Designing a minibinder against a bacterial protein-tyrosine-phosphatase

The surface this binder covers combines a helical patch, rich in leucine and cysteine, with a neighboring loop where a phenylalanine sits among charged side chains. It belongs to a protein-tyrosine-phosphatase from a Gammaproteobacteria bacterium, and the binder is a 64-residue miniprotein with two helices and a short tail.

Target sequence: MKPIKVMFVCMGNICRSPTAHGIFQNLLDEAKLSSQILVESSGTTGYHSGESPDHRACSTAIQAGVNLSSLRAQQITSKDYLEQAYILAMDCTNLSNLLCQCPDEYKEKIRLLLDYHPDKFLTEVPDPYYGGDKGFEKVFEMLQVACVELLTKIKQNHQL

Starting design: NKNKIKFELVFKYMRLVRKRYRQVEEEVKKGIDKKAKEKELKILEKMFDILKEILKKLKKNFQN

Structure prediction before any mutation:
Amino acid sequence: MKPIKVMFVCMGNICRSPTAHGIFQNLLDEAKLSSQILVESSGTTGYHSGESPDHRACSTAIQAGVNLSSLRAQQITSKDYLEQAYILAMDCTNLSNLLCQCPDEYKEKIRLLLDYHPDKFLTEVPDPYYGGDKGFEKVFEMLQVACVELLTKIKQNHQL
Amino acid sequence: NKNKIKFELVFKYMRLVRKRYRQVEEEVKKGIDKKAKEKELKILEKMFDILKEILKKLKKNFQN
């Protein structure tokens, strides 16, 4: 059986999407689903390709037991649109950029991550890059809640 | 391009509605004009639902 592939996407892949990636990996490990569900993250741009996640994102994540240190930034590729079962954008700009690049037959798999968040008024994960440390904490909490609900939905969709 | 502008406009209004909703929610919590403010919350919720439906339609019709 081929594993289910999930990709989190923001602009640079150094703040929001690697945080979601690390959170989701921990959830998969705890649920013993890491061989059935594979998680990746990427950026809509390649500007930071090869870079480690932002140190503030790393610091916030490690306080909650999530280690981002092995993750490296990459840009989404055309192969990702074919192979990923779920492509999860952080904000409006990410979503529209992905929809512009994506072949029509794959556009349905591109959604906002916060579509899975139970608060109906939350639609976007804000970019914390230019904010203070509280911005990173708020982003982390949003991502954690959404990732739990995302995993629940993936398990339902694939009868795991 | 026009699809991107429409997306951005819908998200702009969604952010404004959310901001107002949270502000009014705090006022209700403090007991300020509770009956009138609860009506406003329902209106804001309906506005948000309409914006989400518009977003769904824009996504389906998105062209490169």
């Amino acid at each position: 059986m081929k594993p289910i592939k999930v990709m989190f996407v923001c602009m640079g892949n150094i703040c929001r999407s690697p945080t979601a990636h690390g959170i989701f990996q921990n959830l998969l490990d705890e649920a013993k689903l890491s061989s059935q569900i594979l998680v990746e993250s990427s950026g809509t741009t390649g500007y930071h390709s090869g870079e480690s996640p932002d140190h503030r994102a790393c610091s916030t994540a490690i306080q909650a037991g999530v280690n981002l240190s092995s993750l490296r930034a990459q840009q989404i590729t055309s192969k990702d649109y074919l192979e990923q079962a779920y492509i999860l954008a952080m904000d409006c700009t990410n979503l529209s950029n992905l929809l512009c690049q994506c072949p029509d037959e794959y556009k349905e798999k591109i959604r906002l991550l916060l579509d899975y968040h139970p608060d109906k008024f939350l639609t976007e994960v804000p970019d914390p890059y230019y904010g203070g440390d509280k911005g990173f904490e708020k982003v982390f909490e949003m991502l954690q809640v959404a990732c739990v609900e995302l995993l629940t939905k993936i398990k339902q969709n694939h009868q795991l | 391009n026009k699809n991107k502008i429409k997306f951005e406009l819908v998200f702009k209004y969604m952010r404004l509605v959310r901001k107002r909703y949270r502000q009014v929610e705090e006022e209700v919590k403090k007991g300020i004009d509770k009956k009138a403010k609860e009506k406003e919350l329902k209106i804001l919720e309906k506005m948000f639902d309409i914006l989400k439906e518009i977003l769904k339609k824009l996504k389906k019709n998105f062209q490169n």

The target's helical patch runs from C92 to C100 and its loop from D119 to E124. Every residue numbered 64 or below in this account is the binder's, and every higher one is the target's. All structures and outcomes here are computed predictions, with nothing measured in a lab. Each design is built on the best design so far, initially the starting one.

1. Is the Y21E+Q63W+N64Y variant a stronger binder than the starting design? Result: No, it is predicted to be far weaker. In the starting design, Y21 on the first helix rests against target F121, while in the tail Q63 grazes target K107 and N64 hydrogen bonds to the backbone of C100. The variant cannot be placed reliably on the target, so there are no new contacts to show which mutation does the damage.

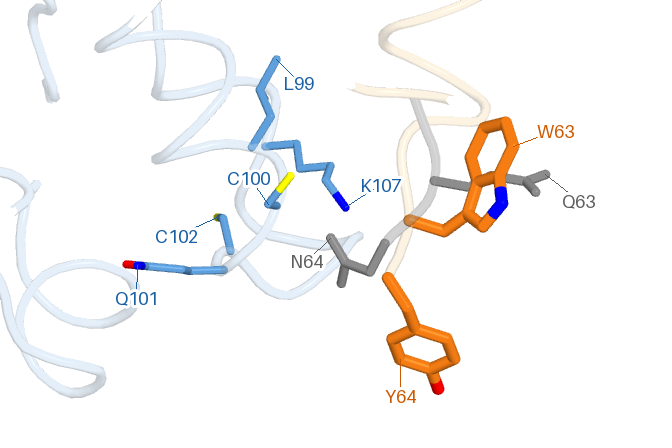
N64Y and Q63W near target C100, C102 and K107, with old side chains gray, new ones orange and target residues blue. Only one of the repeated predictions is pictured each time, with dashes for its possible hydrogen bonds; the discussion ignores those that don't recur across predictions.

2. Is R15Y+D49S bad news for binding? Result: Yes, predicted binding suffers. R15 on the first helix forms a salt bridge with target E124, and D49 on the second forms one with target K120. Neither replacement keeps a lasting contact, and binder E45 also loses its bridge to K120. Charge pairing with this loop probably matters, though the mutations cannot be judged separately.

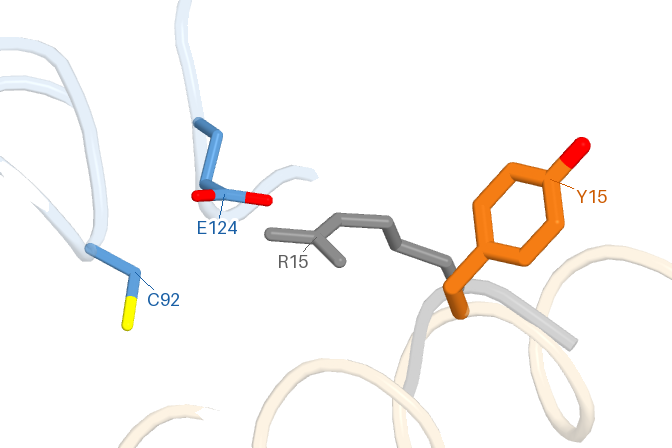
R15Y with target C92 and E124.

3. How would binding shift if the binder took on R22N+F48E? Result: It is expected to weaken sharply. R22 pairs with target D119, and F48 lies against F121 and T123. The mutated binder docks differently, with N22 merely brushing target N97 and C100, and E48 brushing S96. Putting a charge where a ring met F121, while also removing a salt bridge, plausibly costs the binder its hold on the loop.

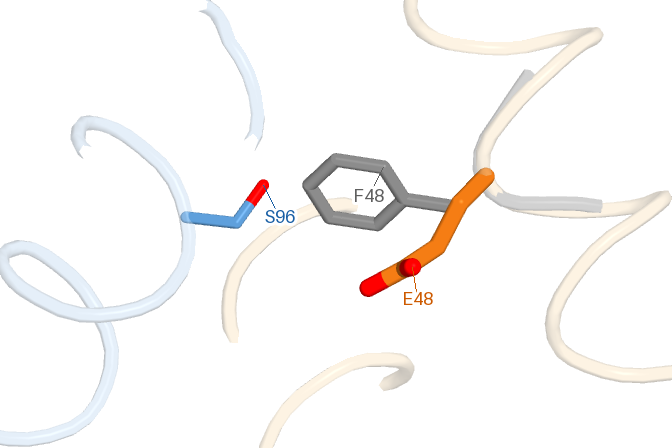
F48E near target S96, with the old binder overlaid on the new pose.

4. Plainly, does F11I+F48L help or harm binding? Result: It harms predicted binding badly. F11 reaches target C92, L112 and E124, whereas isoleucine reaches only C92. Leucine at 48 keeps target F121 but gives up T123, and binder K4 lets go of S96 and N97. Both replacements are still hydrophobic, which suggests that the size or flat shape of one or both rings matters.

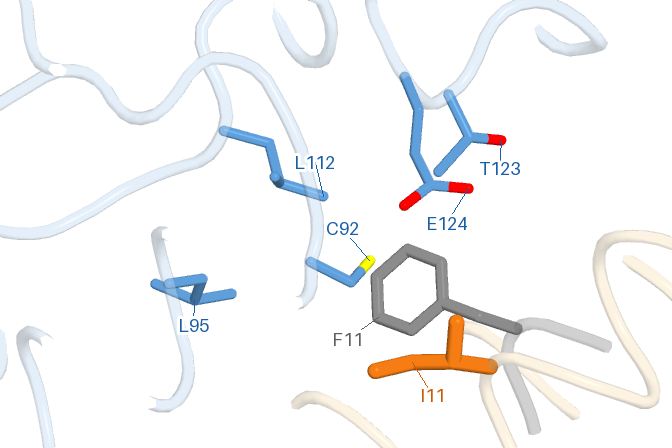
F11I with target C92, L95, L112, T123 and E124.

5. How does the K4Y+M14F+N64H variant bind compared with the best design so far? Result: It binds more weakly in the prediction. Y4 stays against target S96 but lacks the lysine's hydrogen bond to N97, and F14 meets T123 as methionine did. H64 keeps the backbone bond to target C100 and adds one to C102, while binder E45 loses its bridge to K120. These mixed changes single out no cause.

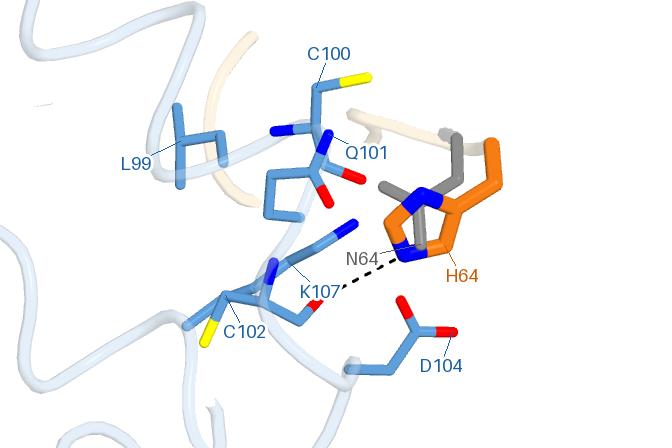
N64H with target C100, Q101, C102 and their neighbors.

6. If E8R+F11E+R15H were made, would binding suffer? Result: Yes, modelled binding suffers severely. E8 only skims target C92, but F11 fills the space by C92 and L112, and R15 pairs with E124. No dependable bound structure emerges for the variant. A likely problem is that glutamate at 11 brings negative charge to a largely nonpolar spot beside the acidic E124, just as the balancing arginine disappears.

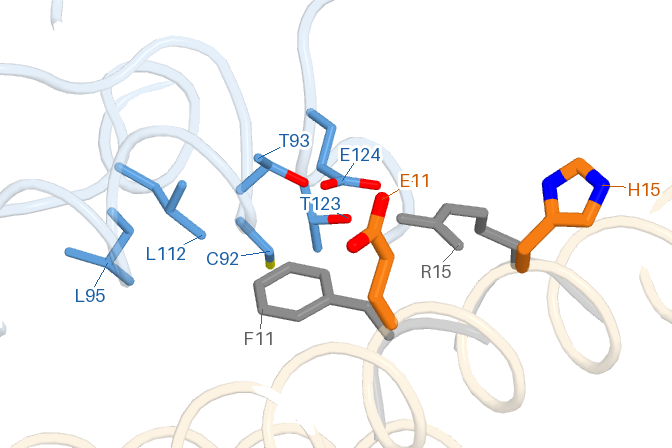
F11E and R15H near target C92, L112 and E124.

7. Is the R15Y+E45A+F48W variant a stronger binder than the best design so far? Result: No, it is computed to be weaker. Y15 and A45 give up the salt bridges to target E124 and K120, and binder M14 leaves T123. W48 keeps target F121 and T123 and also leans on K120, hydrogen bonding to its backbone. The larger ring appears to fit, so the missing charge pairs are the likelier cause.

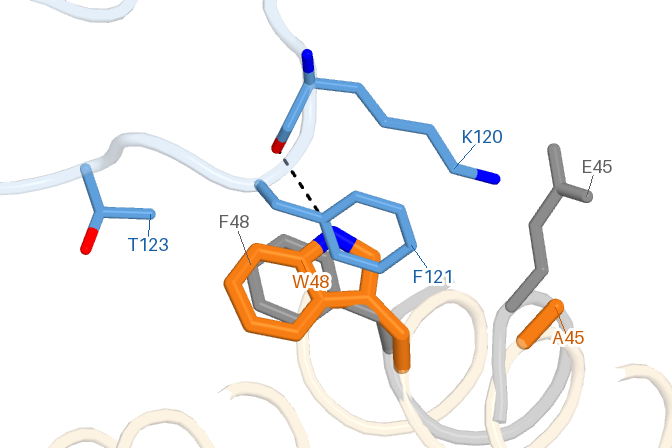
F48W and E45A with target K120, F121 and T123.

8. Does E8L+Y21M+K59W spell trouble for binding? Result: Yes, predicted binding drops steeply. L8 settles against target C92, and M21 still touches F121. W59 spreads over target L95, L99 and I110, without the lysine's hydrogen bond to the I110 backbone. Elsewhere, binder R22 and E45 lose their salt bridges and N64 loses its bond to C100, so the added nonpolar contact may come at the expense of the overall fit.

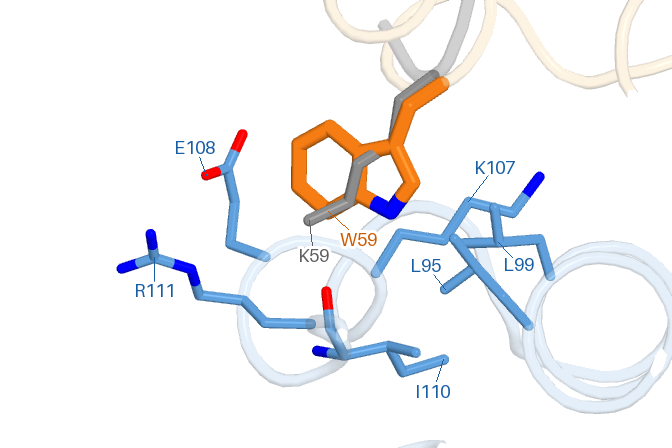
K59W near target L95, L99, I110 and R111.

9. How would binding shift with F7I+R22Y? Result: It is predicted to strengthen, and this becomes the best design so far. F7 lies across target L95, S96 and L99, while the smaller I7 only grazes C92 and L99. Y22 replaces the salt bridge to target D119 with a hydrogen bond. Binder E45 gains packing against K120 and F62 against K107, though M14 leaves T123. Less bulk at 7 may let the helices settle better, but neither mutation is tested alone. Both are carried forward.

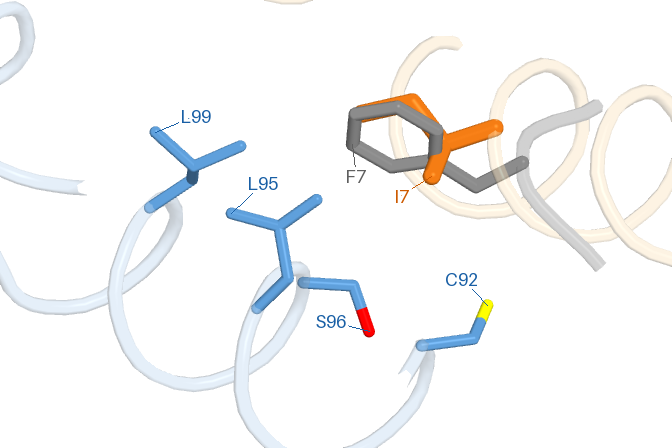
F7I with target C92, L95, S96 and L99.

10. Does K2I+E8K help or harm binding? Result: Neither, really, according to the prediction, and the mutations are not kept. Position 2 has no lasting contact with the target either way. E8, which now rests on target C92, gives way to a lysine that does the same. That contact probably relies on the side chain's carbon stem more than its charge.

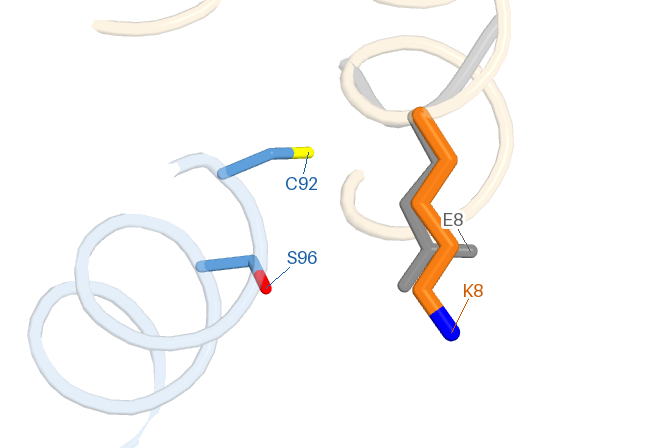
E8K with target C92 and S96.

11. How does the K4A+E8K+F48H variant compare with the best design so far? Result: It is expected to bind about as well, so nothing is carried forward. A4 loses the hydrogen bond to target N97, and K8 stays on C92. H48 keeps F121 and trades T123 for packing and a backbone hydrogen bond at K120. Binder R18, E45 and K52 lose polar links to the loop, while K52 gains a salt bridge to target D115. Gains and losses may cancel, with histidine preserving a flat ring beside F121.

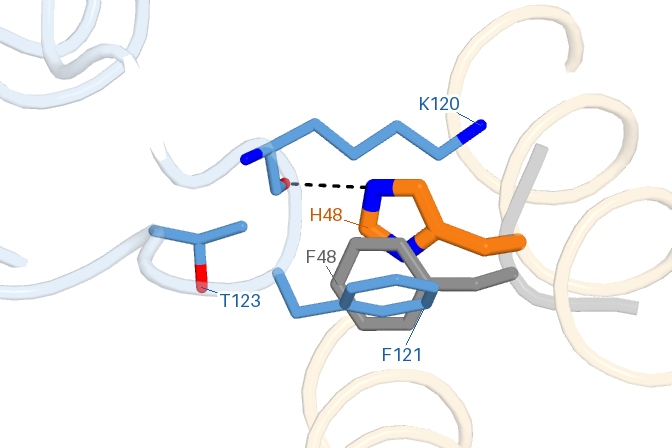
F48H with target K120, F121 and T123.

12. If E45S+K56R+K59M were made, would binding suffer? Result: No, predicted binding actually improves, and all three mutations join the best design so far. S45 swaps the glutamate's salt bridge and packing for hydrogen bonds to target K120, which binder F48 now also touches. Position 56 has no stable contact before or after. K59 touches target L95 and bonds to the I110 backbone, but sits near the positive R111. Methionine keeps the L95 contact and sheds both the bond and the charge. Relief of repulsion is a plausible contributor, though it cannot be separated from the other changes.

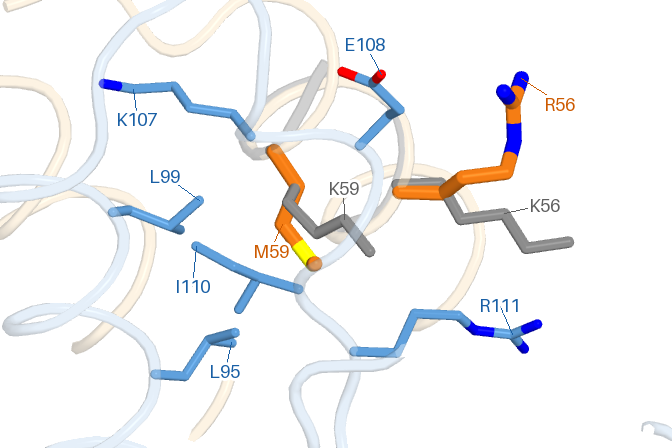
K59M and K56R near target L95, I110 and R111.

13. Is the M59L+F62L+N64V variant a stronger binder than the best design so far? Result: No, it is modelled as much weaker. L59 touches target C92 as well as L95, but where F62 covers L99, C100 and K107, L62 only skims S96. V64 touches C100 without the asparagine's hydrogen bonds. The binder shifts, pulling K4 and E8 off the helical patch, which suggests that the tail helps hold it in position.

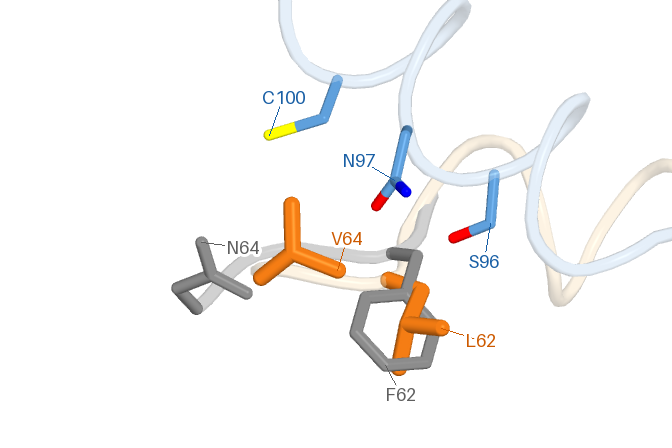
N64V and F62L near target S96, N97 and C100, with the old binder overlaid on the new pose.

14. Is K4L+F62M+N64R bad news for binding? Result: Yes, computed binding falls. L4 trades the hydrogen bond to target N97 for packing against L99 and C100. M62 retains only L99 from the surface that the ring covered, and R64 finds no lasting partner. Binder Q63 moves against target K107 and E108, evidently without making up the difference. As in design 13, losing the broad face of F62 is a reasonable suspect.

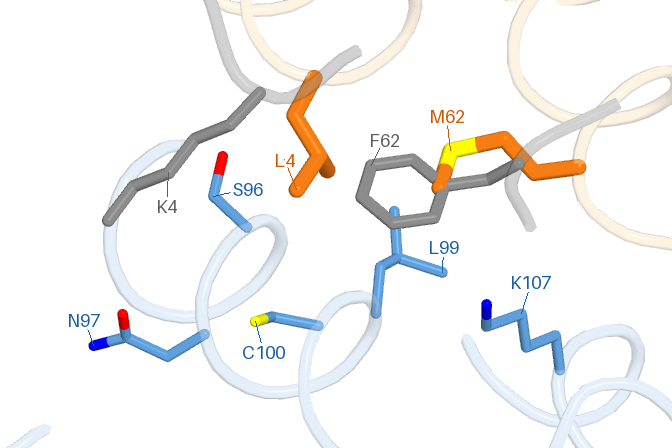
F62M and K4L with target S96, N97, L99, C100 and K107.

15. What would happen to binding if the binder took on R15I+D49M? Result: It is predicted to weaken greatly. I15 hardly reaches target E124, and M49 lies against K120 with no charge to offer it. Binder F48 also loses touch with K120. The same salt bridges go missing as in design 2, so neither polar nor greasy neutral side chains seem able to stand in for this pair.

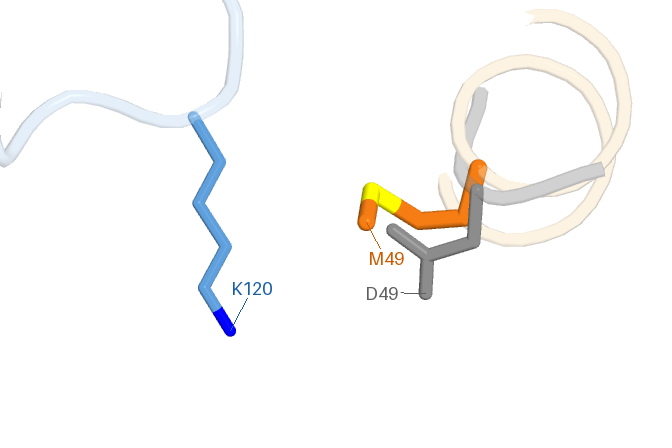
D49M with target K120.

16. Put simply, does K4A+L41M+M47E help or harm? Result: Neither, as predicted binding is about the same, and the mutations are set aside. Positions 41 and 47 on the second helix make no regular contact with the target in either form. A4 drops the bond to target N97 and only brushes S96 and C100, while binder N1 comes to rest on C100. Together with design 11, this suggests that K4 is dispensable.

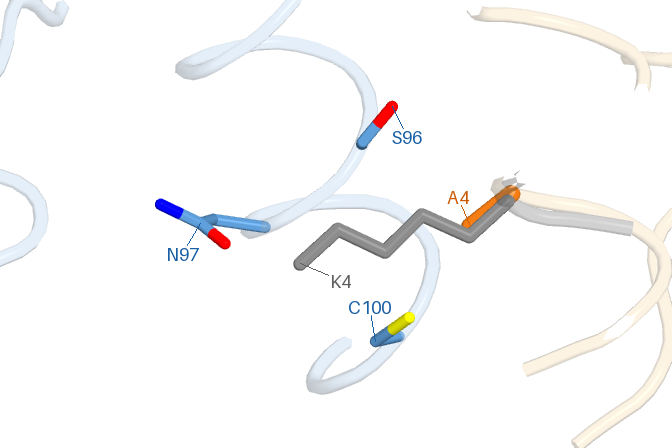
K4A with target S96, N97 and C100.

17. How does the I7V+Y22Q+N64L variant bind relative to the best design so far? Result: It binds about equally in the prediction and is not adopted. V7, like isoleucine, makes only glancing contact. Q22 loses the hydrogen bond to target D119, and L64 keeps its packing on C100 but none of the bonds to C100, C102 or K107. Those bonds seem to add little, which points further toward F62 in designs 13 and 14.

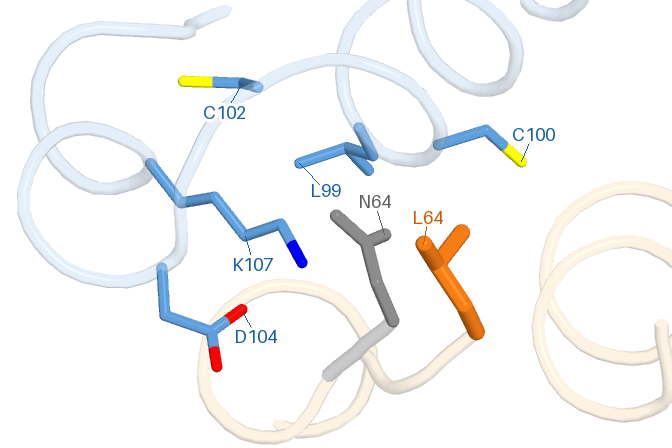
N64L near target C100, C102 and K107.

18. If N1D+K4Q+Y22L were made, would binding suffer? Result: No, it is expected to hold roughly steady, and the best design so far is unchanged. D1 grazes target C100 as asparagine did, and Q4 moves from S96 and N97 to C100. L22 gives up D119, while binder F62 gains a backbone hydrogen bond to K107. Since Y22 again proves replaceable, its hydrogen bond is unlikely to be the sole reason for the gain in design 9.

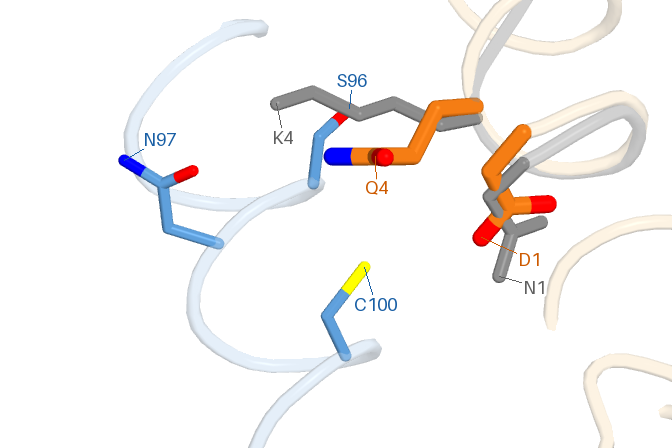
K4Q and N1D with target S96, N97 and C100.

The best design overall is design 12, which carries F7I+R22Y+E45S+K56R+K59M. It is predicted to bind better than the starting design, and its interface is modelled with confidence.

Final sequence: NKNKIKIELVFKYMRLVRKRYYQVEEEVKKGIDKKAKEKELKILSKMFDILKEILRKLMKNFQN

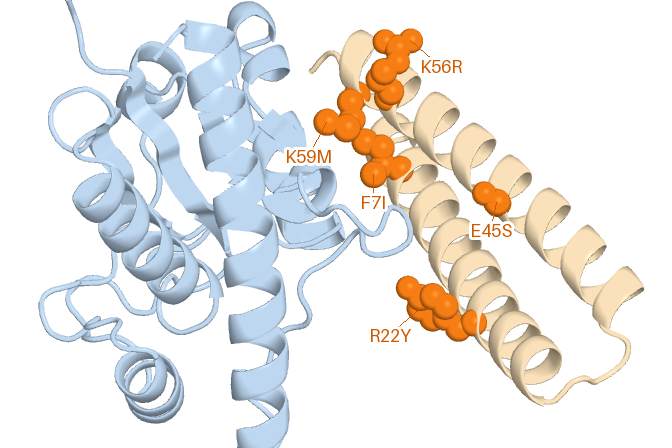
The whole final complex, with the target pale blue, the binder pale orange and the side chains that differ from the start as orange spheres.

What does this target want from a binder? The predictions favor aromatic rings spread along the interface: binder F11 against target C92, L95 and L112, Y21 and F48 against F121, and F62 over L99, C100 and K107. Histidine appears workable at 48. They also favor complementary charges at the target loop, with binder R15 facing E124 and D49 facing K120. Because the mutations always come in groups, each assignment is an inference.

The favored combinations include a modest aliphatic side chain at binder position 7, a small hydrogen-bonding one at 45, and an uncharged, flexible methionine at 59 near target R111. Positions 4, 8, 22 and 64 touch the target but accept some substitutions with little predicted change.

The predictions argue against neutralizing R15 and D49 together, putting glutamate at 11, 21 or 48, or trading the rings at 11, 21, 48 and 62 for aliphatic chains. They give no support to adding bulk for its own sake, as with tryptophan at 59, where a broader local contact accompanies lost bonds elsewhere.